The target is glutamyl-tRNA amidotransferase from the Terrabacteria group.

Target sequence: MKERLQKDLISAMKEHNRKKADTIKSVKAAIQMEEINSKKELSEEEMLSIVTKQVKLRKDAVKDFEKAGRQDLIDSYNEEIDILNEYLPKPLTMEEINSIIDEAFNVVNPKAQSDMGKIMKEISPKLKNRADMGEVNKIIKEKLSQI

Starting binder sequence: MSPRERAEELARRVREESERTGAPKFHLVRQAIRFLLRAPELSEAEKREMIRVLEEQFREEMEAAQ

Predicted structure:
Amino acid sequence: MKERLQKDLISAMKEHNRKKADTIKSVKAAIQMEEINSKKELSEEEMLSIVTKQVKLRKDAVKDFEKAGRQDLIDSYNEEIDILNEYLPKPLTMEEINSIIDEAFNVVNPKAQSDMGKIMKEISPKLKNRADMGEVNKIIKEKLSQI
Amino acid sequence: MSPRERAEELARRVREESERTGAPKFHLVRQAIRFLLRAPELSEAEKREMIRVLEEQFREEMEAAQ
Repeated sequence: MKERLQKDLISAMKEHNRKKADTIKSVKAAIQMEEINSKKELSEEEMLSIVTKQVKLRKDAVKDFEKAGRQDLIDSYNEEIDILNEYLPKPLTMEEINSIIDEAFNVVNPKAQSDMGKIMKEISPKLKNRADMGEVNKIIKEKLSQI
Repeated sequence: MSPRERAEELARRVREESERTGAPKFHLVRQAIRFLLRAPELSEAEKREMIRVLEEQFREEMEAAQ
């Protein structure tokens, strides 16, 4: 991933694509800071987790900018989310997510909202970096309420 | 501590953080704006003035990004 990020940064700068270049720089900075703090080189999986967090932080910030009516910042963050998503595994479709959730319900056989943790433990390895866990959590809560 | 003085201090911290971490100034300015929007102790007038000063301090960076 580091080699790809560096290559894409150089390419974005040569093309004068400042949005893409700045987005890549922010990811590289986050990776560098984590390597300094942990005193180790990050694995591919750890770097994917950083990019996933960068996407989530932007999605959450968009909610605050919506409340403030800042469409300029909303549009800017949405463009950056699209750029970052190219570094992540292909996201699961809603059909794939629902299938994974349904399988987990069959395995766990939950009886109450208190079984949420059991469902999450079953699905988490299958959804890592491929789904919005906030949306997944909402779907599971709704299905549990129907028991 | 006037809204202008507080915004100028925040601008200084953005520049220092960018130099320290390599993060683009535009990225950090947007995080600072979000922080200000969420601050319950600031009036709406204070938020607007601080954000205005912050964006002027980084006008070139903000314009280049959009």

All structures and binding outcomes described here are computed predictions, and none comes from an experiment.

## Variant 1: Q31G, R34W, E55Q

Together, the binder replacements Q31G, R34W and E55Q bring a large predicted loss. In the starting design, Q31 in helix 2 only grazes target Y77, while R34 lies against target D60, A61, D64 and F65 and forms a salt bridge with D64. E55, in helix 3, pairs with target R70. The variant gives up both charges and adds a helix-weakening glycine, but it has no reliable pose to show which change matters. The starting sequence remains the working design.

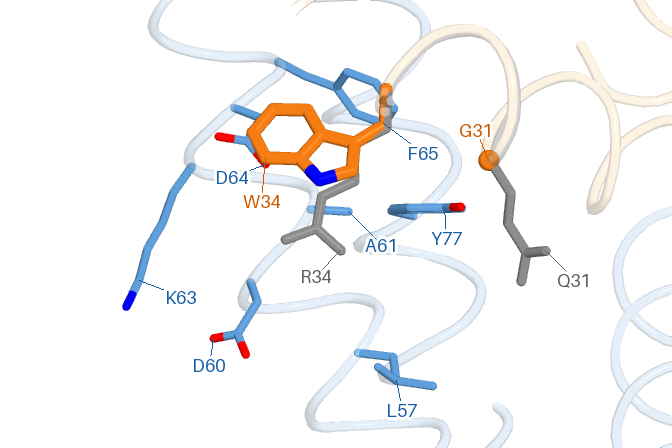
R34W and Q31G overlaid on the earlier pose near target D64, F65 and Y77, with old side chains gray, new ones orange and target residues blue. Here and below, any dashes link polar atoms that lie close in one sampled model; only those that persist from model to model count as bonds in the text.

## Variant 2: R20M, A23M

Predicted binding is improved by R20M and A23M. Binder A23, in the loop after helix 1, scarcely reaches target A29, whereas the longer methionine packs against both S26 and A29. R20 in helix 1 only brushes target M33, and M20 makes no lasting contact. Elsewhere, binder H27 leaves target S26, and binder R30 moves away from the like charge of target R58. The added packing may help, although the two replacements are not tested apart. Both enter the working design.

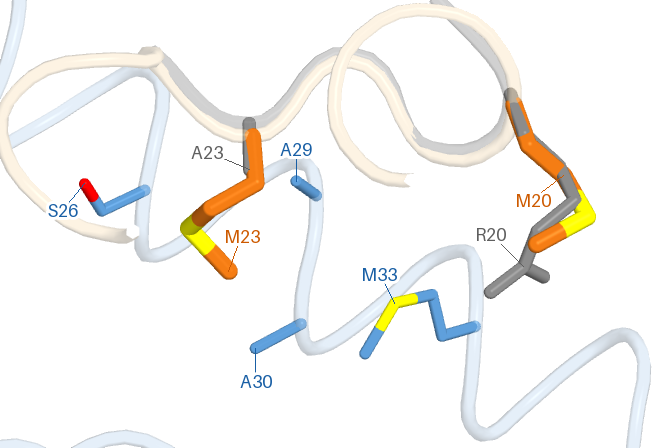
A23M and R20M with target S26, A29, A30 and M33.

## Variant 3: E55D

With E55D alone, the modelled interface deteriorates sharply. Aspartate keeps the salt bridge to target R70 and even avoids the glutamate's proximity to target D72, though binder R30 again approaches target R58. These contacts do not readily explain so large a loss. Aspartate is one methylene shorter and less suited to a helix, so reach or helix stability may matter as well as charge.

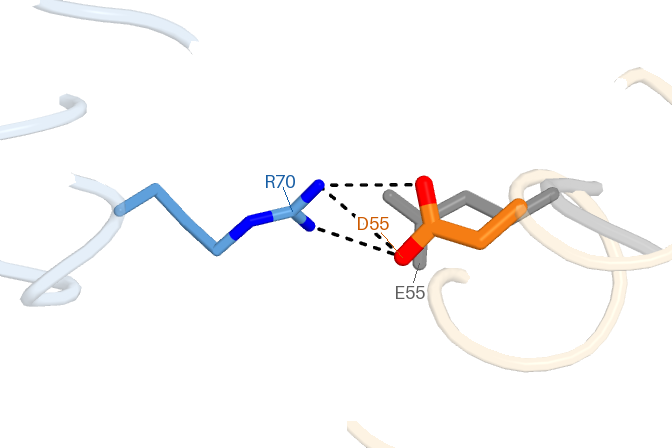
E55D beside target R70.

## Variant 4: R34L, L37N

The pair R34L and L37N is predicted to be strongly deleterious, and no dependable pose emerges. Both positions lie in binder helix 2. Leucine cannot reproduce the salt bridge from R34 to target D64, and asparagine puts a polar amide where L37 covers target F65 and A68. Either change could weaken the hold on the patch around F65.

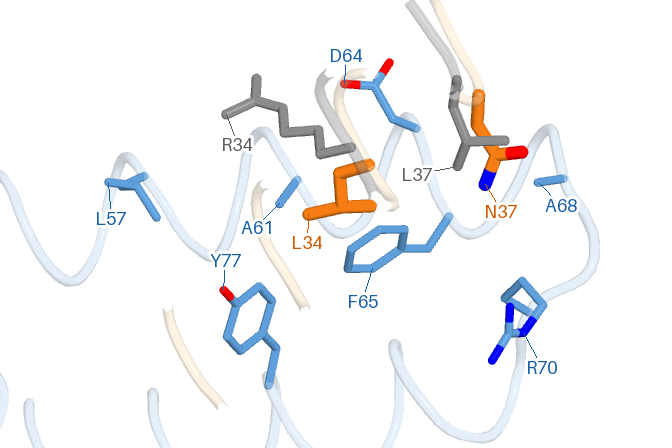
R34L and L37N overlaid on the earlier pose near target D64, F65 and A68.

## Variant 5: I51L, E55M

A large predicted loss follows I51L and E55M, both in binder helix 3. I51 makes only glancing contact with target R70, and leucine preserves its hydrophobic character. Methionine has ample length but cannot replace the salt bridge from E55 to R70. The missing charge is the likelier cause, though the variant's placement is too uncertain to confirm it.

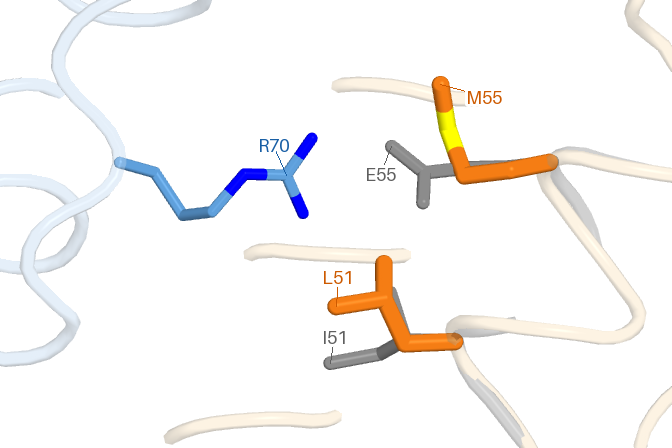
E55M and I51L overlaid on the earlier pose beside target R70.

## Variant 6: P24H, R38N

P24H with R38N greatly reduces predicted binding and leaves the pose unresolved. In the working design, binder P24 sits in the loop before helix 2, against target D22, K25 and S26. Binder R38, in helix 2, forms a second salt bridge to target D64. Histidine is bulkier than proline and frees the backbone, while asparagine is short and uncharged, so two separate regions may be disturbed.

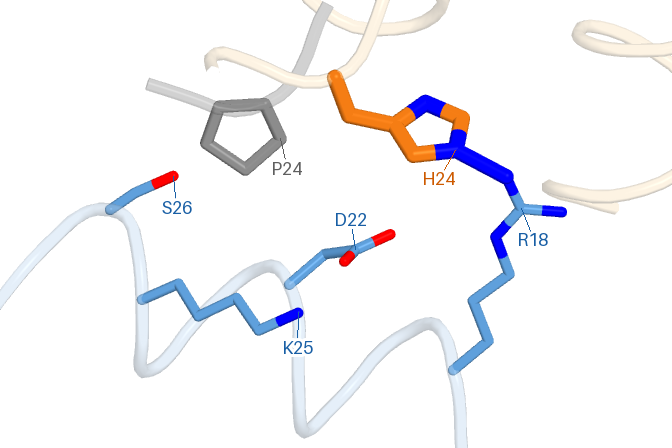
P24H with target R18, D22, K25 and S26.

## Variant 7: R34W

On its own, R34W is predicted to be neutral. Tryptophan retains the arginine's packing against target D60, A61, D64 and F65, extends it to L57, and exchanges the D64 salt bridge for a hydrogen bond. Binder R30 also comes near target R58. The broad indole ring and its NH group plausibly make up for the lost charge. This suggests that the loss in variant 1 involves Q31G or E55Q. The working design keeps R34.

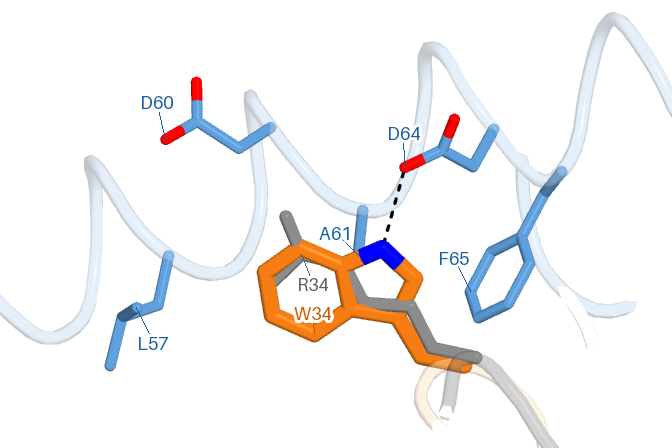
R34W with target L57, D60, A61, D64 and F65.

## Variant 8: P24K, F26E

The modelled interface deteriorates severely with P24K and F26E. Binder P24 and F26, the latter early in helix 2, both rest against target D22 in the working design. Lysine introduces a flexible positive chain near target K25, and glutamate replaces an aromatic ring with a negative charge near D22. Repulsion and lost packing are both possible, but there is no trustworthy pose in which to check them.

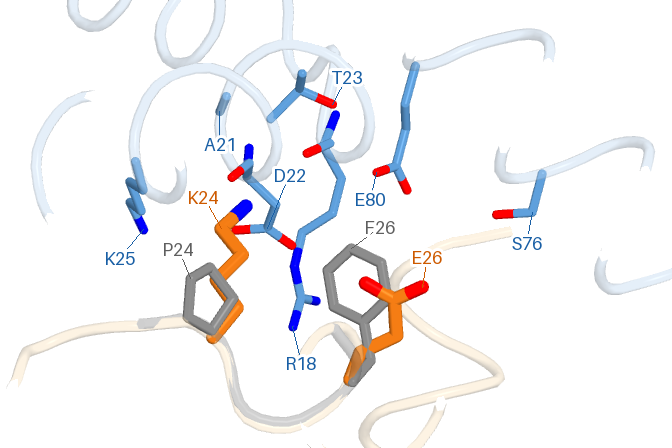
P24K and F26E overlaid on the earlier pose near target D22, K25, S76 and E80.

## Variant 9: P24R

Predicted binding is reduced by P24R. The arginine forms a salt bridge with target D22, but approaches the positive target R18 and gives up the proline's packing on D22, K25 and S26. Binder T21 loses target M33, and binder M23 loses target S26 and A29, although binder I33 gains target F65. A new salt bridge apparently does not compensate for placing a long, charged side chain in this loop.

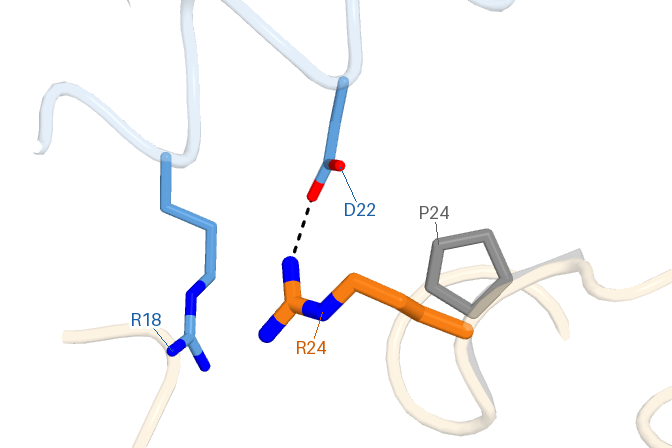
P24R with target R18 and D22, the old binder overlaid on the new pose.

## Variant 10: P24R, H27E

Combining P24R with H27E also gives a predicted loss. Binder R24 pairs with target D22 and packs against D22 and K25, but now K25 is the nearby like charge. In helix 2, binder H27 hydrogen-bonds to target R58 and Y77 and packs on Y77, whereas E27 offers a hydrogen bond to target S26 instead. Binder M23 again loses its packing. Since P24R is unfavorable alone, the loss cannot be assigned to H27E.

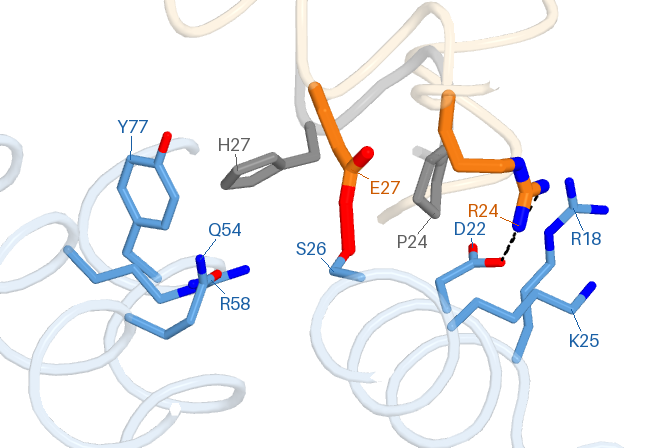
P24R and H27E with target D22, K25, S26, R58 and Y77.

## Variant 11: H27P, M62Q

H27P and M62Q are together predicted to be highly deleterious, with no well-defined complex. Proline cannot make the hydrogen bonds of binder H27 to target R58 and Y77, and it may distort helix 2. Binder M62, in helix 3, has only marginal contact with target L73. The proline seems the more disruptive replacement, but its effect is not isolated.

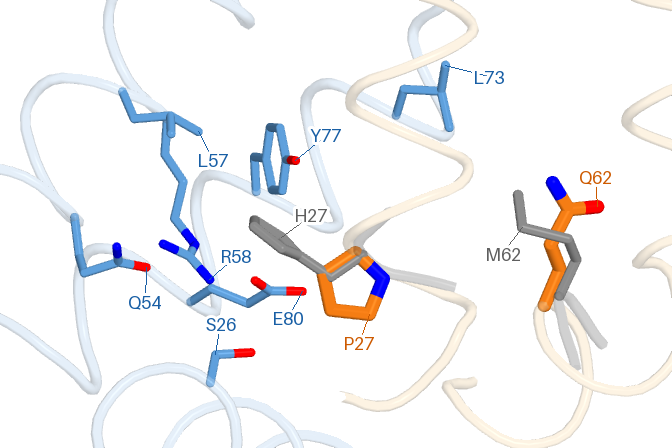
H27P and M62Q overlaid on the earlier pose near target R58, L73 and Y77.

## Variant 12: R34K, A64L, A65M

Predicted binding falls steeply with R34K, A64L and A65M, and the pose becomes uncertain. Lysine preserves the charge of binder R34 but lacks its flat guanidinium group for contact around target D64. In helix 3, binder A64 packs against target R18, and the backbone of binder A65 hydrogen-bonds to target K19. Larger side chains could crowd this close approach, so the lysine need not be responsible.

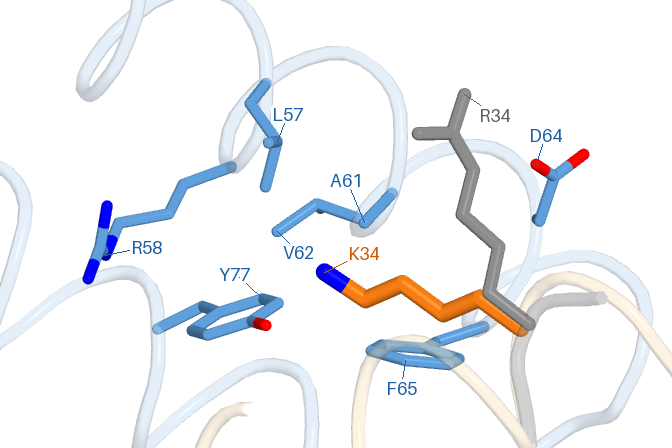
R34K overlaid on the earlier pose near target A61, D64 and F65.

## Variant 13: L37G

L37G by itself causes a large predicted loss, leaving no credible pose. Binder L37 covers target F65 and A68, and glycine both removes that nonpolar surface and favors a less stable helix. Together with variant 4, this points to a need for a substantial hydrophobic side chain here.

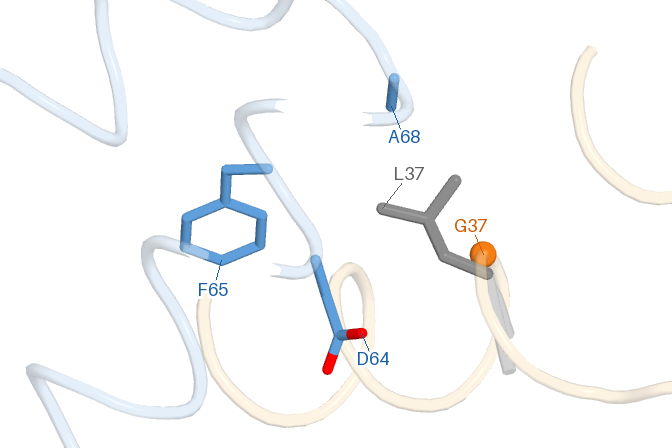
L37G overlaid on the earlier pose with target D64, F65 and A68.

## Variant 14: P24S, R30K

P24S and R30K leave predicted binding essentially unchanged. In helix 2, binder K30 preserves the arginine's packing on target L73 and Y77, hydrogen bond to S76 and salt bridge to E80, while avoiding the like charge of target K19. Binder S24 trades the proline's contacts for packing on target R18 and hydrogen bonds to D22.

The loop settles differently: binder G22 hydrogen-bonds to target K25 through the backbone, binder M23 shifts from target S26 and A29 to D22 and K25, and binder T21 leaves target M33. These new contacts may offset the old ones. Neither replacement is carried forward.

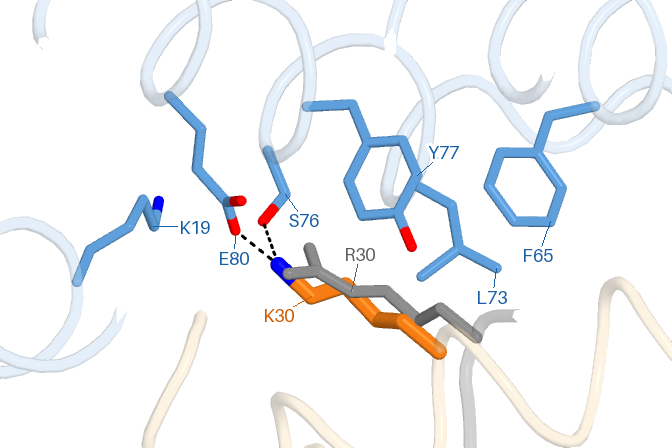
R30K with target K19, L73, S76, Y77 and E80.

## Variant 15: Q66L

The modelled interface improves with Q66L, at the binder's C terminus. Glutamine only skims target D72 and S76, while leucine packs against D72. Binder F26 gains contact with target S76, and two like-charge approaches disappear, those of binder R30 to target K19 and binder E55 to target D72. The nonpolar side chain may help seat this edge of the binder. Q66L joins the working design.

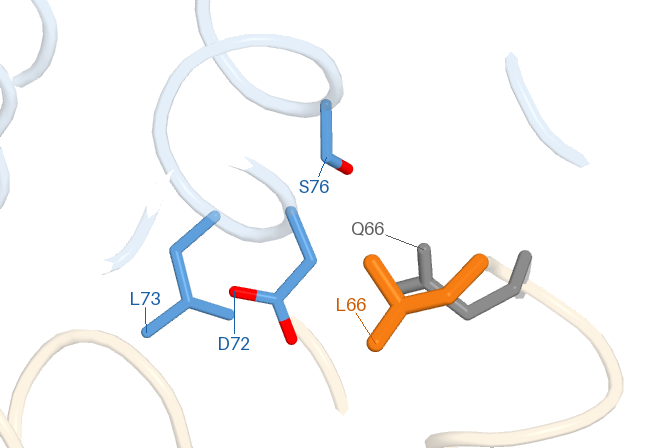
Q66L with target D72, L73 and S76.

## Variant 16: H27E, R34Y, R38E

A severe predicted loss accompanies H27E, R34Y and R38E, and the binder has no reliable placement. Both binder arginines that pair with target D64 are removed, and E38 puts a negative charge in place of one. The contacts of binder H27 with target R58 and Y77 are also at risk. Repulsion from D64 is a reasonable suspect, but tyrosine at position 34 cannot be judged separately.

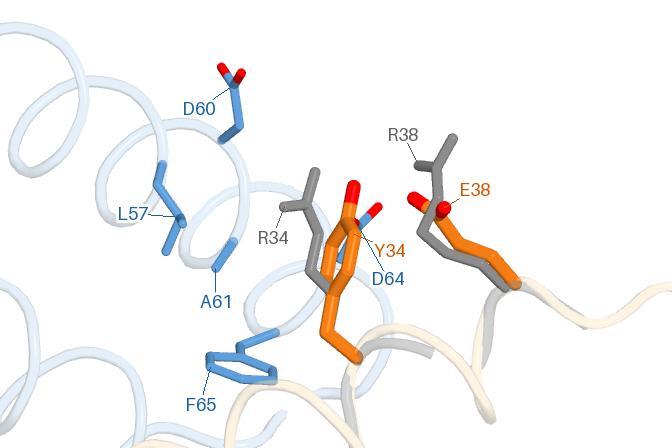
R34Y and R38E overlaid on the earlier pose near target D60, D64 and F65.

## Variant 17: R34V, R38K, E55L

Predicted binding is much reduced by R34V, R38K and E55L, with no settled pose. Valine is probably too short to cover the target surface that binder R34 spans from D60 to F65. Lysine keeps the charge of binder R38 but may meet target D64 differently, and leucine cannot form the salt bridge from binder E55 to target R70. Any or all could contribute.

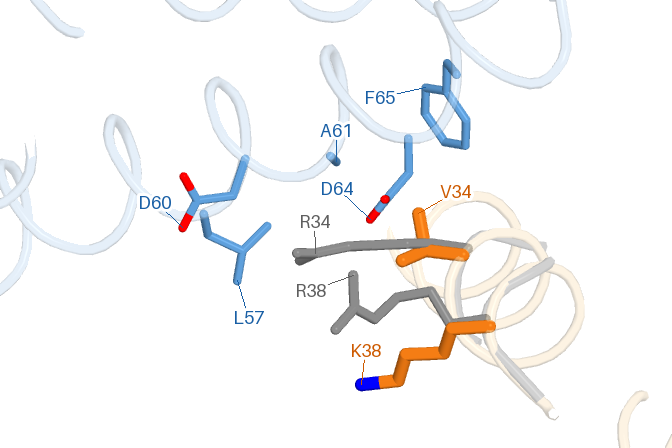
R34V and R38K overlaid on the earlier pose near target A61, D64 and F65.

## Variant 18: F26L, E55R

F26L with E55R is predicted to be strongly deleterious, and the complex is poorly defined. Leucine offers less surface than binder F26, which now packs on target S76. Arginine at binder position 55 would face target R70 with a like charge, turning attraction into repulsion. That reading agrees with the other losses on replacing E55, although F26L may share the responsibility.

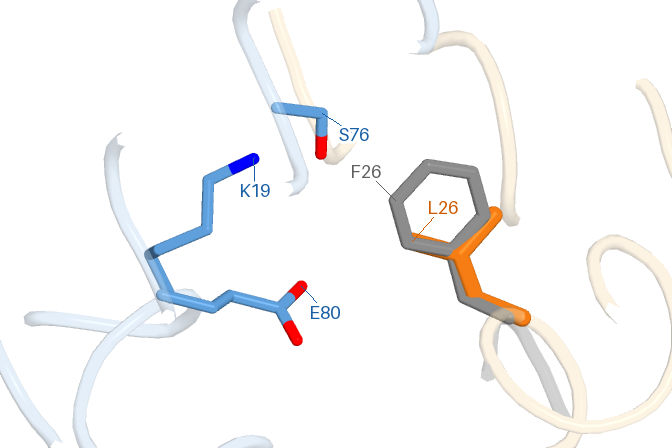
F26L overlaid on the earlier pose with target K19, S76 and E80.

## Variant 19: M20D, M23A, R34W

M20D, M23A and R34W yield a predicted gain. Binder D20 just brushes target Q32, where M20 has no steady partner, and restoring A23 gives up the methionine's packing on target S26 and A29. As in variant 7, W34 adds target L57 to its contacts and hydrogen-bonds to D64. Binder F26 gains target L73, while binder H27 moves from target R58 and Y77 to pack on D22 and hydrogen-bond to S26.

R34W is neutral alone in an earlier background, so the gain may come from the other replacements or from the combination. All three are kept.

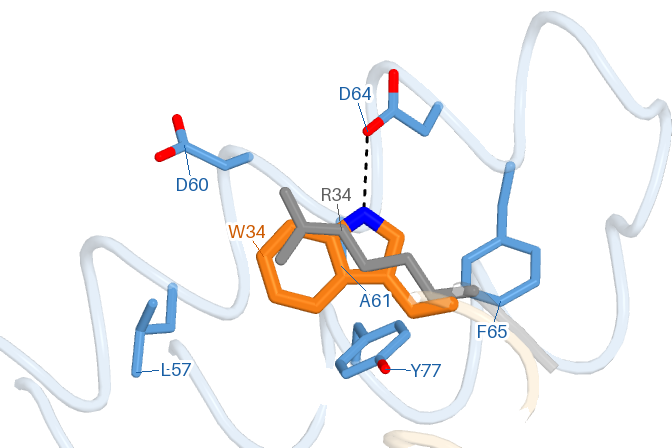
R34W with target L57, D60, A61, D64, F65 and Y77.

## The resulting design

Variant 19 is the best design overall, with a confidently modelled interface and a large predicted gain over the start. Its net replacements are R20D, R34W and Q66L.

Final binder sequence: MSPRERAEELARRVREESEDTGAPKFHLVRQAIWFLLRAPELSEAEKREMIRVLEEQFREEMEAAL

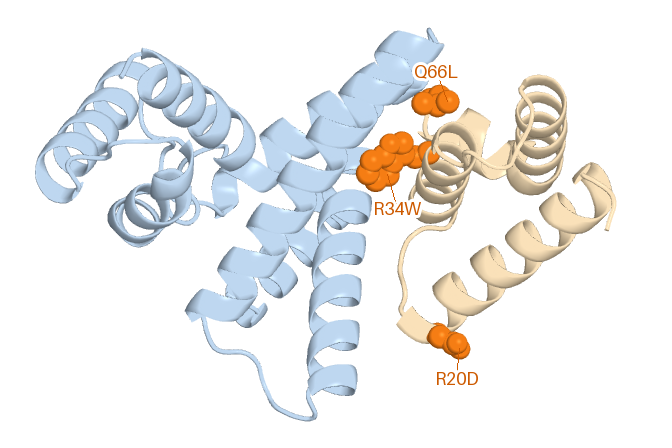
The final complex, with the target pale blue, the binder pale orange and the side chains that differ from the start as orange spheres.

## What the target favors

The predictions favor an interface built on binder helix 2. Position 37 calls for a hydrophobic side chain such as leucine over target F65 and A68, with binder I33 also packing on F65. Position 34 accepts arginine or tryptophan, both large groups that can cover the surface and bond to target D64, and R38 supplies a salt bridge to that same residue. Position 30 suits a long positive side chain, arginine or apparently lysine, that crosses target L73 and Y77 to reach E80. Binder F26 adds aromatic packing on target L73 and S76, and H27 hydrogen-bonds to target S26 and E80.

Outside this helix, the predictions favor glutamate at binder position 55 opposite target R70, leucine at 66 against target D72 and L73, and a compact residue at 24, proline or perhaps serine, beside target D22. Methionine at 23 is dispensable.

The clearest replacements to avoid are L37G, E55D and P24R, each predicted to be deleterious alone. Removing the charge at 55, replacing R38, introducing proline at 27 and enlarging the alanines at 64 and 65 also accompany large predicted losses, but only alongside other replacements, so those cautions are less certain.